# Fitting a nanobody to a HicB-like antitoxin

How does a binder cover exposed hydrophobic side chains while satisfying the backbone groups and charges beside them? That is the problem posed by the strands, loops and helix of this site on a bacterial HicB-like antitoxin domain-containing protein.

Target sequence: MRYTVIIEKGKTSYGAYVPDLPGCVAVAETEEDVTTLIKEAIEFHIEMIKEEGKHIPKRKTKFLELEVA

Starting nanobody: QWQLVESGGGLVQAGGSLRLSCTASGFSIRTYAFAWYRQTAGNEREWVAFINIYGRANYAKSVKGRFTISRDNAKNTVYLQMNSLKPEDTAVYYCATLEQDLERRRLIEYWGQGTPVTVSS

Predicted complex (target, then binder):
Amino acid sequence: MRYTVIIEKGKTSYGAYVPDLPGCVAVAETEEDVTTLIKEAIEFHIEMIKEEGKHIPKRKTKFLELEVA
Amino acid sequence: QWQLVESGGGLVQAGGSLRLSCTASGFSIRTYAFAWYRQTAGNEREWVAFINIYGRANYAKSVKGRFTISRDNAKNTVYLQMNSLKPEDTAVYYCATLEQDLERRRLIEYWGQGTPVTVSS
Repeated sequence: MRYTVIIEKGKTSYGAYVPDLPGCVAVAETEEDVTTLIKEAIEFHIEMIKEEGKHIPKRKTKFLELEVA
Repeated sequence: QWQLVESGGGLVQAGGSLRLSCTASGFSIRTYAFAWYRQTAGNEREWVAFINIYGRANYAKSVKGRFTISRDNAKNTVYLQMNSLKPEDTAVYYCATLEQDLERRRLIEYWGQGTPVTVSS
């Protein structure tokens, strides 16, 4: 199962969020740590959805990098 | 309408403890992640601690093992327990909500007014 993750670099920390899973966010000092934390947050978020008997949201976002002139 | 109010700051000797509170009004904290930041004069705000909606916490290296972030959804309050305080912990402490803004594709933060902490040597 795959989800798009957005990472924002701040001055003293990194923030991460998951567009297709509202409320799924993390903060850490490094990109490596925030990546680990957001992965854990996704797993907990999905587990909670399953425990509530709800439909797991499918990924509706993709990340693309496009070079322009 | 809705607010975050920090409290519990003050003057404490090095090695001492303080417990900061961040109480929300006008909204429920249950669906929001929170962070604590601190700021000294002439410097940018420094991230200190984070707690997600499930209660998982993370800390800056400078405070790990000494500070504990927690939440009490029933009291609509987030806490920062600060132990083994050092003079370099002197700052104004701010709590902030963290939410995603899907239209702007960014995290946004809503901040309280801050509570000052002074740690004397």

All structures and mutation effects here come from computational prediction, with nothing measured. Residues are numbered sequentially along each chain, without an antibody scheme. Each step mutates the best nanobody so far, the parent sequence, and is compared with it.

## Tyrosine in place of Gln100

What happens if tyrosine takes this CDR3 position? Predicted binding stays put. Gln100 rests against target Tyr17 and hydrogen-bonds to the Val18 backbone. Tyrosine trades that bond for contact with target Pro19, perhaps an even exchange. The parent sequence stands.

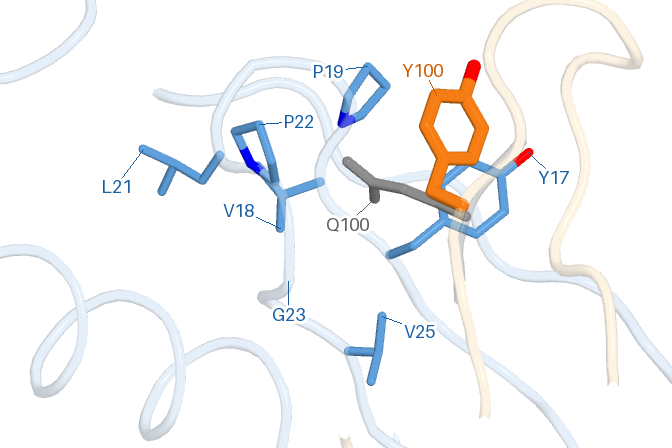
Tyrosine (orange) in place of Gln100 (gray), with target Tyr17, Val18 and Pro19 in blue. Each close-up shows one of several predicted models, with close polar atoms joined by dashes; the text counts only contacts that most of the models share.

## Arginine in place of Tyr54, phenylalanine in place of Leu102

Does this pair favor or disfavor binding? It is predicted to disfavor it and is dropped. Tyr54 in CDR2 meets the target helix at Phe44, His45 and Met48, while Leu102 in CDR3 touches target Pro19. The variant cannot be placed reliably, so contacts cannot assign blame.

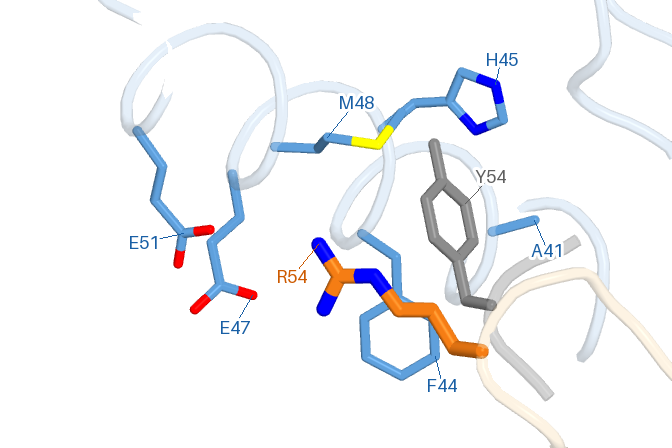
Arginine in place of Tyr54, with target Phe44, His45 and Met48.

## Serine in place of Arg105

Is this CDR3 mutation helpful, harmful or neutral? Neutral, as modelled, so arginine stays. Both residues bond to target Tyr17 through their backbone, which probably makes the long side chain dispensable.

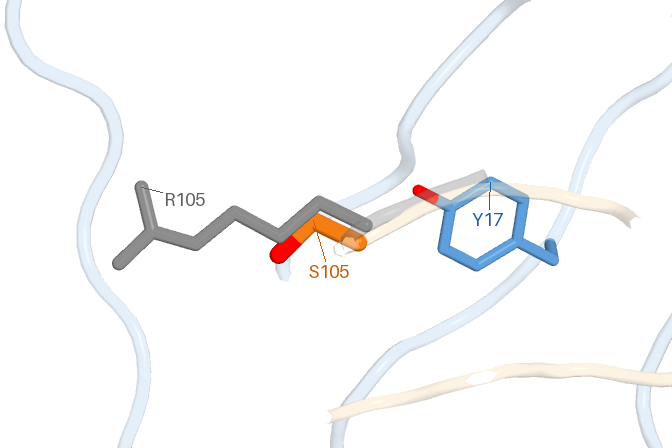
Serine in place of Arg105, with target Tyr17.

## Tryptophan in place of Phe50

Should this CDR2 mutation go forward? No; it is predicted to undermine binding. Phe50 lies across target strand residues Val25, Ala26 and Val27. Tryptophan loses the Val25 contact, suggesting that the larger ring fits this patch less well.

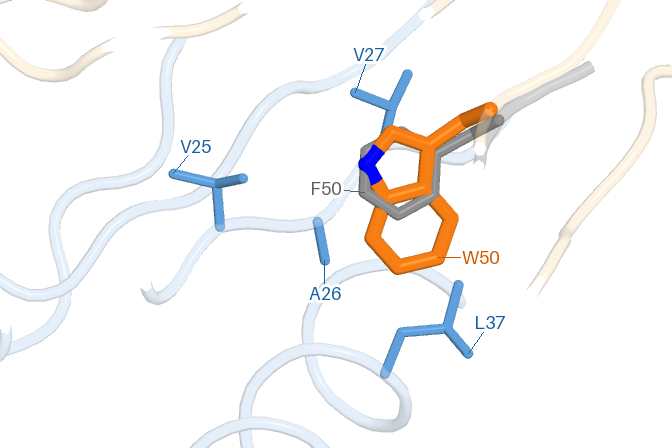
Tryptophan in place of Phe50, with target Val25, Ala26 and Val27.

## Arginine in place of Leu107

Is a charge here in CDR3 likely to reinforce the interaction? No, predicted binding is about the same, and leucine stays. Leu107 touches target Gly15, Tyr17 and Val25, and its backbone bonds to Glu8. Arginine holds no lasting contact, so the contacts leave this tolerance unexplained.

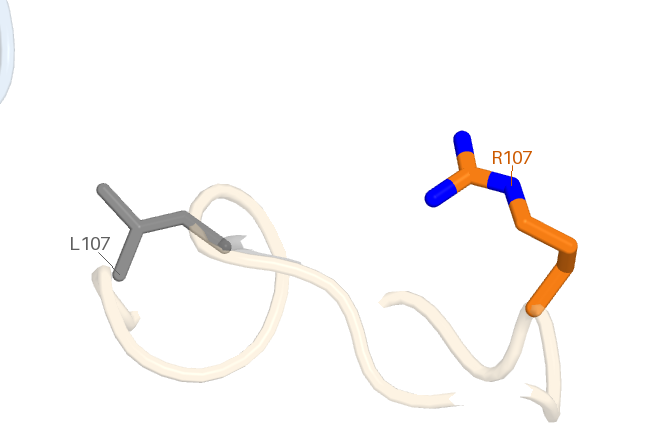
Arginine in place of Leu107, with the old binder laid onto the new pose.

## Isoleucine in place of Asn58, phenylalanine in place of Leu102

Does binding go up, down or stay flat? Down, by prediction, and neither mutation is kept. In CDR2, isoleucine keeps contact with target Leu37 and adds Asp33, but loses asparagine's hydrogen bond to the Val27 backbone. Phenylalanine gives up target Pro19. Either change could be responsible.

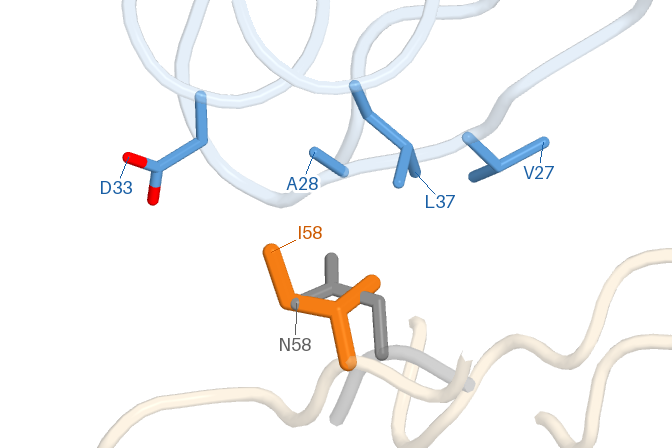
Isoleucine in place of Asn58, with target Val27, Asp33 and Leu37.

## Phenylalanine in place of Tyr54, glutamate in place of Arg105

What happens when these two arrive together? Predicted binding increases, and both enter the parent sequence. Phenylalanine loses the hydrogen bond to target His45 but still sits against Phe44, His45 and Met48. Glutamate keeps the backbone bond to target Tyr17. Binder Ile53 now reaches target Met48, and binder Glu46 meets target Thr12. The helix may prefer a less polar ring, though neither mutation is tested alone.

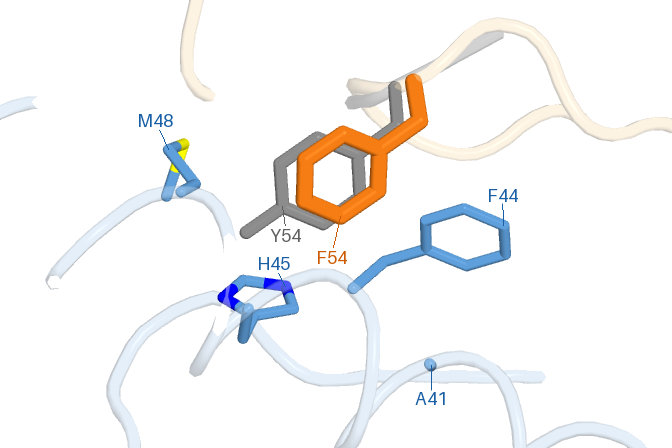
Phenylalanine in place of Tyr54, with target Phe44, His45 and Met48.

## Threonine in place of Gln100

Does a shorter polar side chain favor or disfavor binding? Neither, as computed, so glutamine remains. Threonine still touches target Tyr17 but loses the bond to Val18, which again appears dispensable.

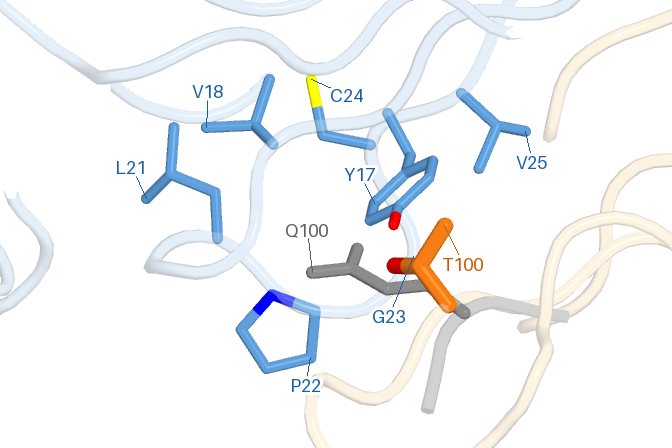
Threonine in place of Gln100, with target Tyr17 and Val18.

## Tyrosine in place of Arg106

Does this CDR3 mutation help, hurt or do nothing? It hurts predicted binding and is set aside. The backbone bond to target Tyr17 survives, so the contacts offer no explanation. Lost attraction to nearby target Glu8 is one possibility.

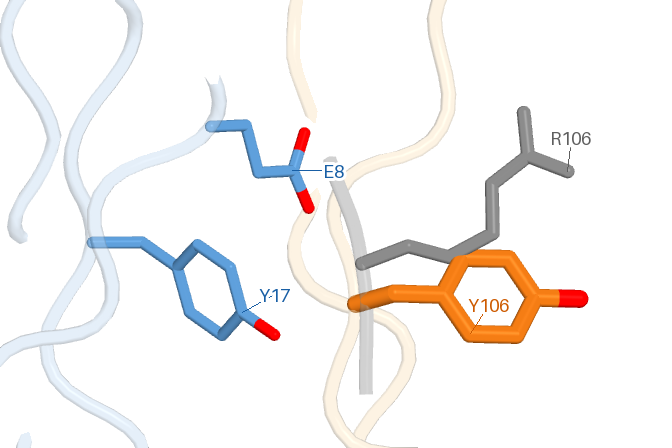
Tyrosine in place of Arg106, with target Glu8 and Tyr17.

## Alanine in place of Asn58

Should alanine join the parent sequence? Yes; it is predicted to boost binding. The hydrogen bond to target Val27 goes, and alanine only grazes Val27, Ala28 and Leu37. Binder Phe50, however, now reaches target Leu37. A small residue may let the surfaces settle together in a way that asparagine and isoleucine do not.

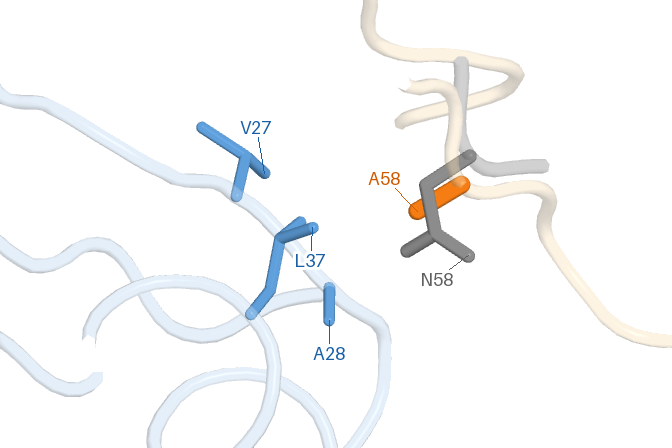
Alanine in place of Asn58, with target Val27, Ala28 and Leu37.

## Glycine in place of Asn52, lysine in place of Leu107

Is this pair likely to reinforce the interaction? No, it is predicted to undermine it severely and is discarded. Asn52 in CDR2 only brushes target Val25 and Ala41, while Leu107 covers target Gly15, Tyr17 and Val25. No dependable pose emerges. The earlier tolerance of arginine at 107 hints that glycine loosens CDR2, but lysine may contribute.

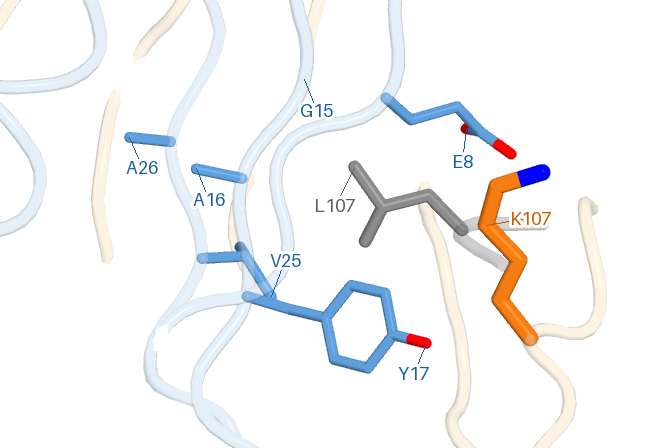
Lysine in place of Leu107, laid onto the earlier design's pose, with target Gly15, Tyr17 and Val25.

## Serine in place of Ile53, tyrosine in place of Arg56

Is binding up, down or flat after these CDR2 mutations? Far down, as modelled, and neither is kept. In the parent sequence, Ile53 skims target His45 and Met48, and Arg56 forms a salt bridge with target Glu40. Both holds on the helix may suffer, but the variant's placement is too uncertain to tell.

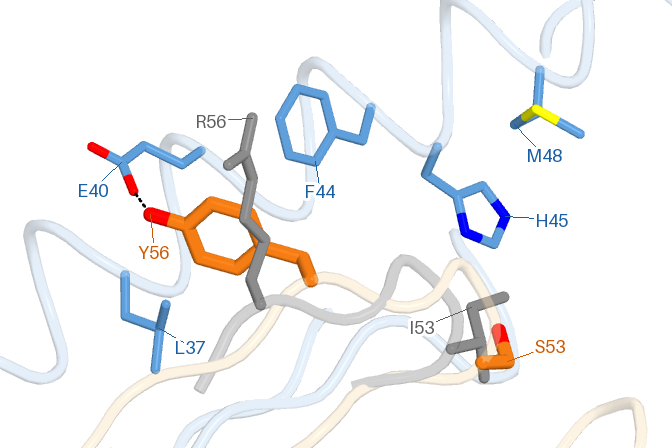
Serine in place of Ile53 and tyrosine in place of Arg56, with target Glu40, His45 and Met48.

## Isoleucine in place of Leu98, asparagine in place of Glu105

What happens with these two CDR3 mutations? Predicted binding increases, and both are carried forward. Leucine touches target Val27, whereas isoleucine spans Val25 and Val27. Asparagine preserves the backbone bond to target Tyr17, and binder Leu107 gains packing against target Glu8. Better coverage of the valines is a plausible cause, though the two mutations are not separated.

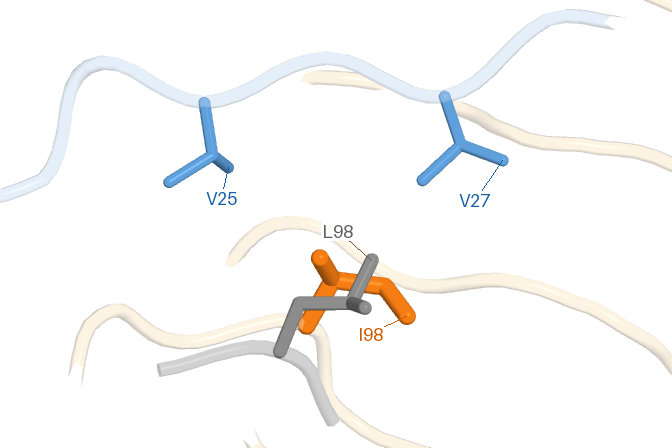
Isoleucine in place of Leu98, with target Val25 and Val27.

## Methionine in place of Phe50, leucine in place of Phe54

Does exchanging two rings for nonaromatic side chains favor or disfavor binding? It strongly disfavors predicted binding, so both rings stay. Phe50 covers target Val25, Ala26, Val27 and Leu37, and Phe54 covers target Phe44, His45 and Met48. The variant has no trustworthy pose, but ring shape may matter at one or both positions.

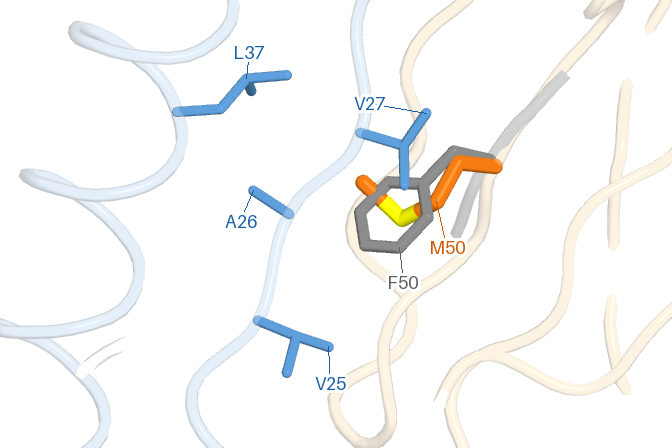
Methionine in place of Phe50, with target Val25, Val27 and Leu37.

## Tyrosine in place of Arg56

On its own, is this mutation helpful, harmful or neutral? Harmful, by prediction, so arginine stays. Tyrosine retains contact with target Phe44 but loses the Glu40 salt bridge, the likely cost. The drop is smaller than when serine also replaces binder Ile53, suggesting that serine adds to the damage.

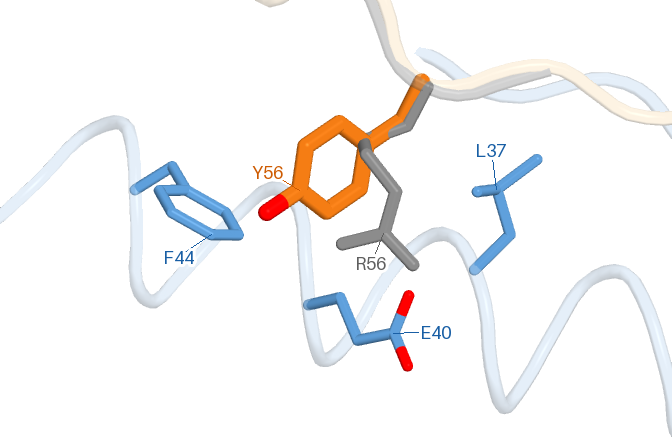
Tyrosine in place of Arg56, with target Glu40 and Phe44.

## Lysine in place of Asn105

Should lysine go forward? It is optional; predicted binding seems unaffected, and asparagine is retained. The backbone bond to target Tyr17 persists, as it does with every residue tried here.

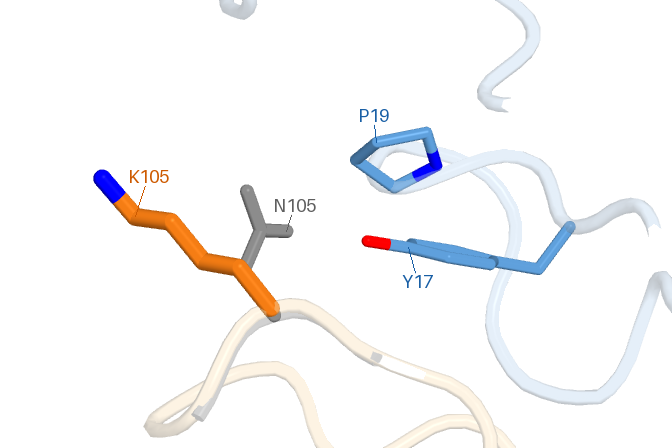
Lysine in place of Asn105, with target Tyr17 and Pro19.

## What this target wants

The best design carries Phe54, Ala58, Ile98 and Asn105. It has a confidently modelled interface and is predicted to bind far better than the start.

Final sequence: QWQLVESGGGLVQAGGSLRLSCTASGFSIRTYAFAWYRQTAGNEREWVAFINIFGRAAYAKSVKGRFTISRDNAKNTVYLQMNSLKPEDTAVYYCATIEQDLERNRLIEYWGQGTPVTVSS

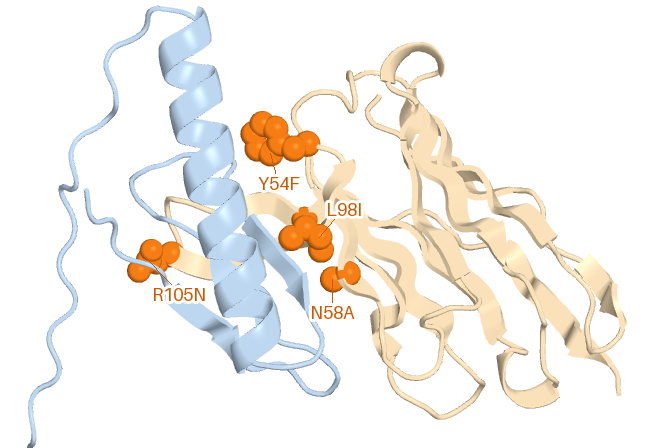
The whole final complex, with the target pale blue, the binder pale orange and side chains that differ from the start as orange spheres.

The predictions favor close hydrophobic coverage of the target's Val25 and Val27 by binder Phe50 and Ile98, with a small residue at 58. Against the target helix they favor binder Phe54 and Ile53, with Arg56 paired to target Glu40. Support for positions 53, 54 and 98 comes from paired mutations.

Along CDR3, backbone bonds to target Tyr17 leave position 105 free to vary, although 106 fares better with arginine than tyrosine. Positions 100 and 107 tolerate the single mutations tried. Framework residues Glu44, Glu46, Trp47 and Lys61 contact the target's loops but are untested.

The predictions argue against enlarging Phe50, removing both CDR2 phenylalanine rings, giving up the Arg56 salt bridge, or combining glycine at 52 with lysine at 107.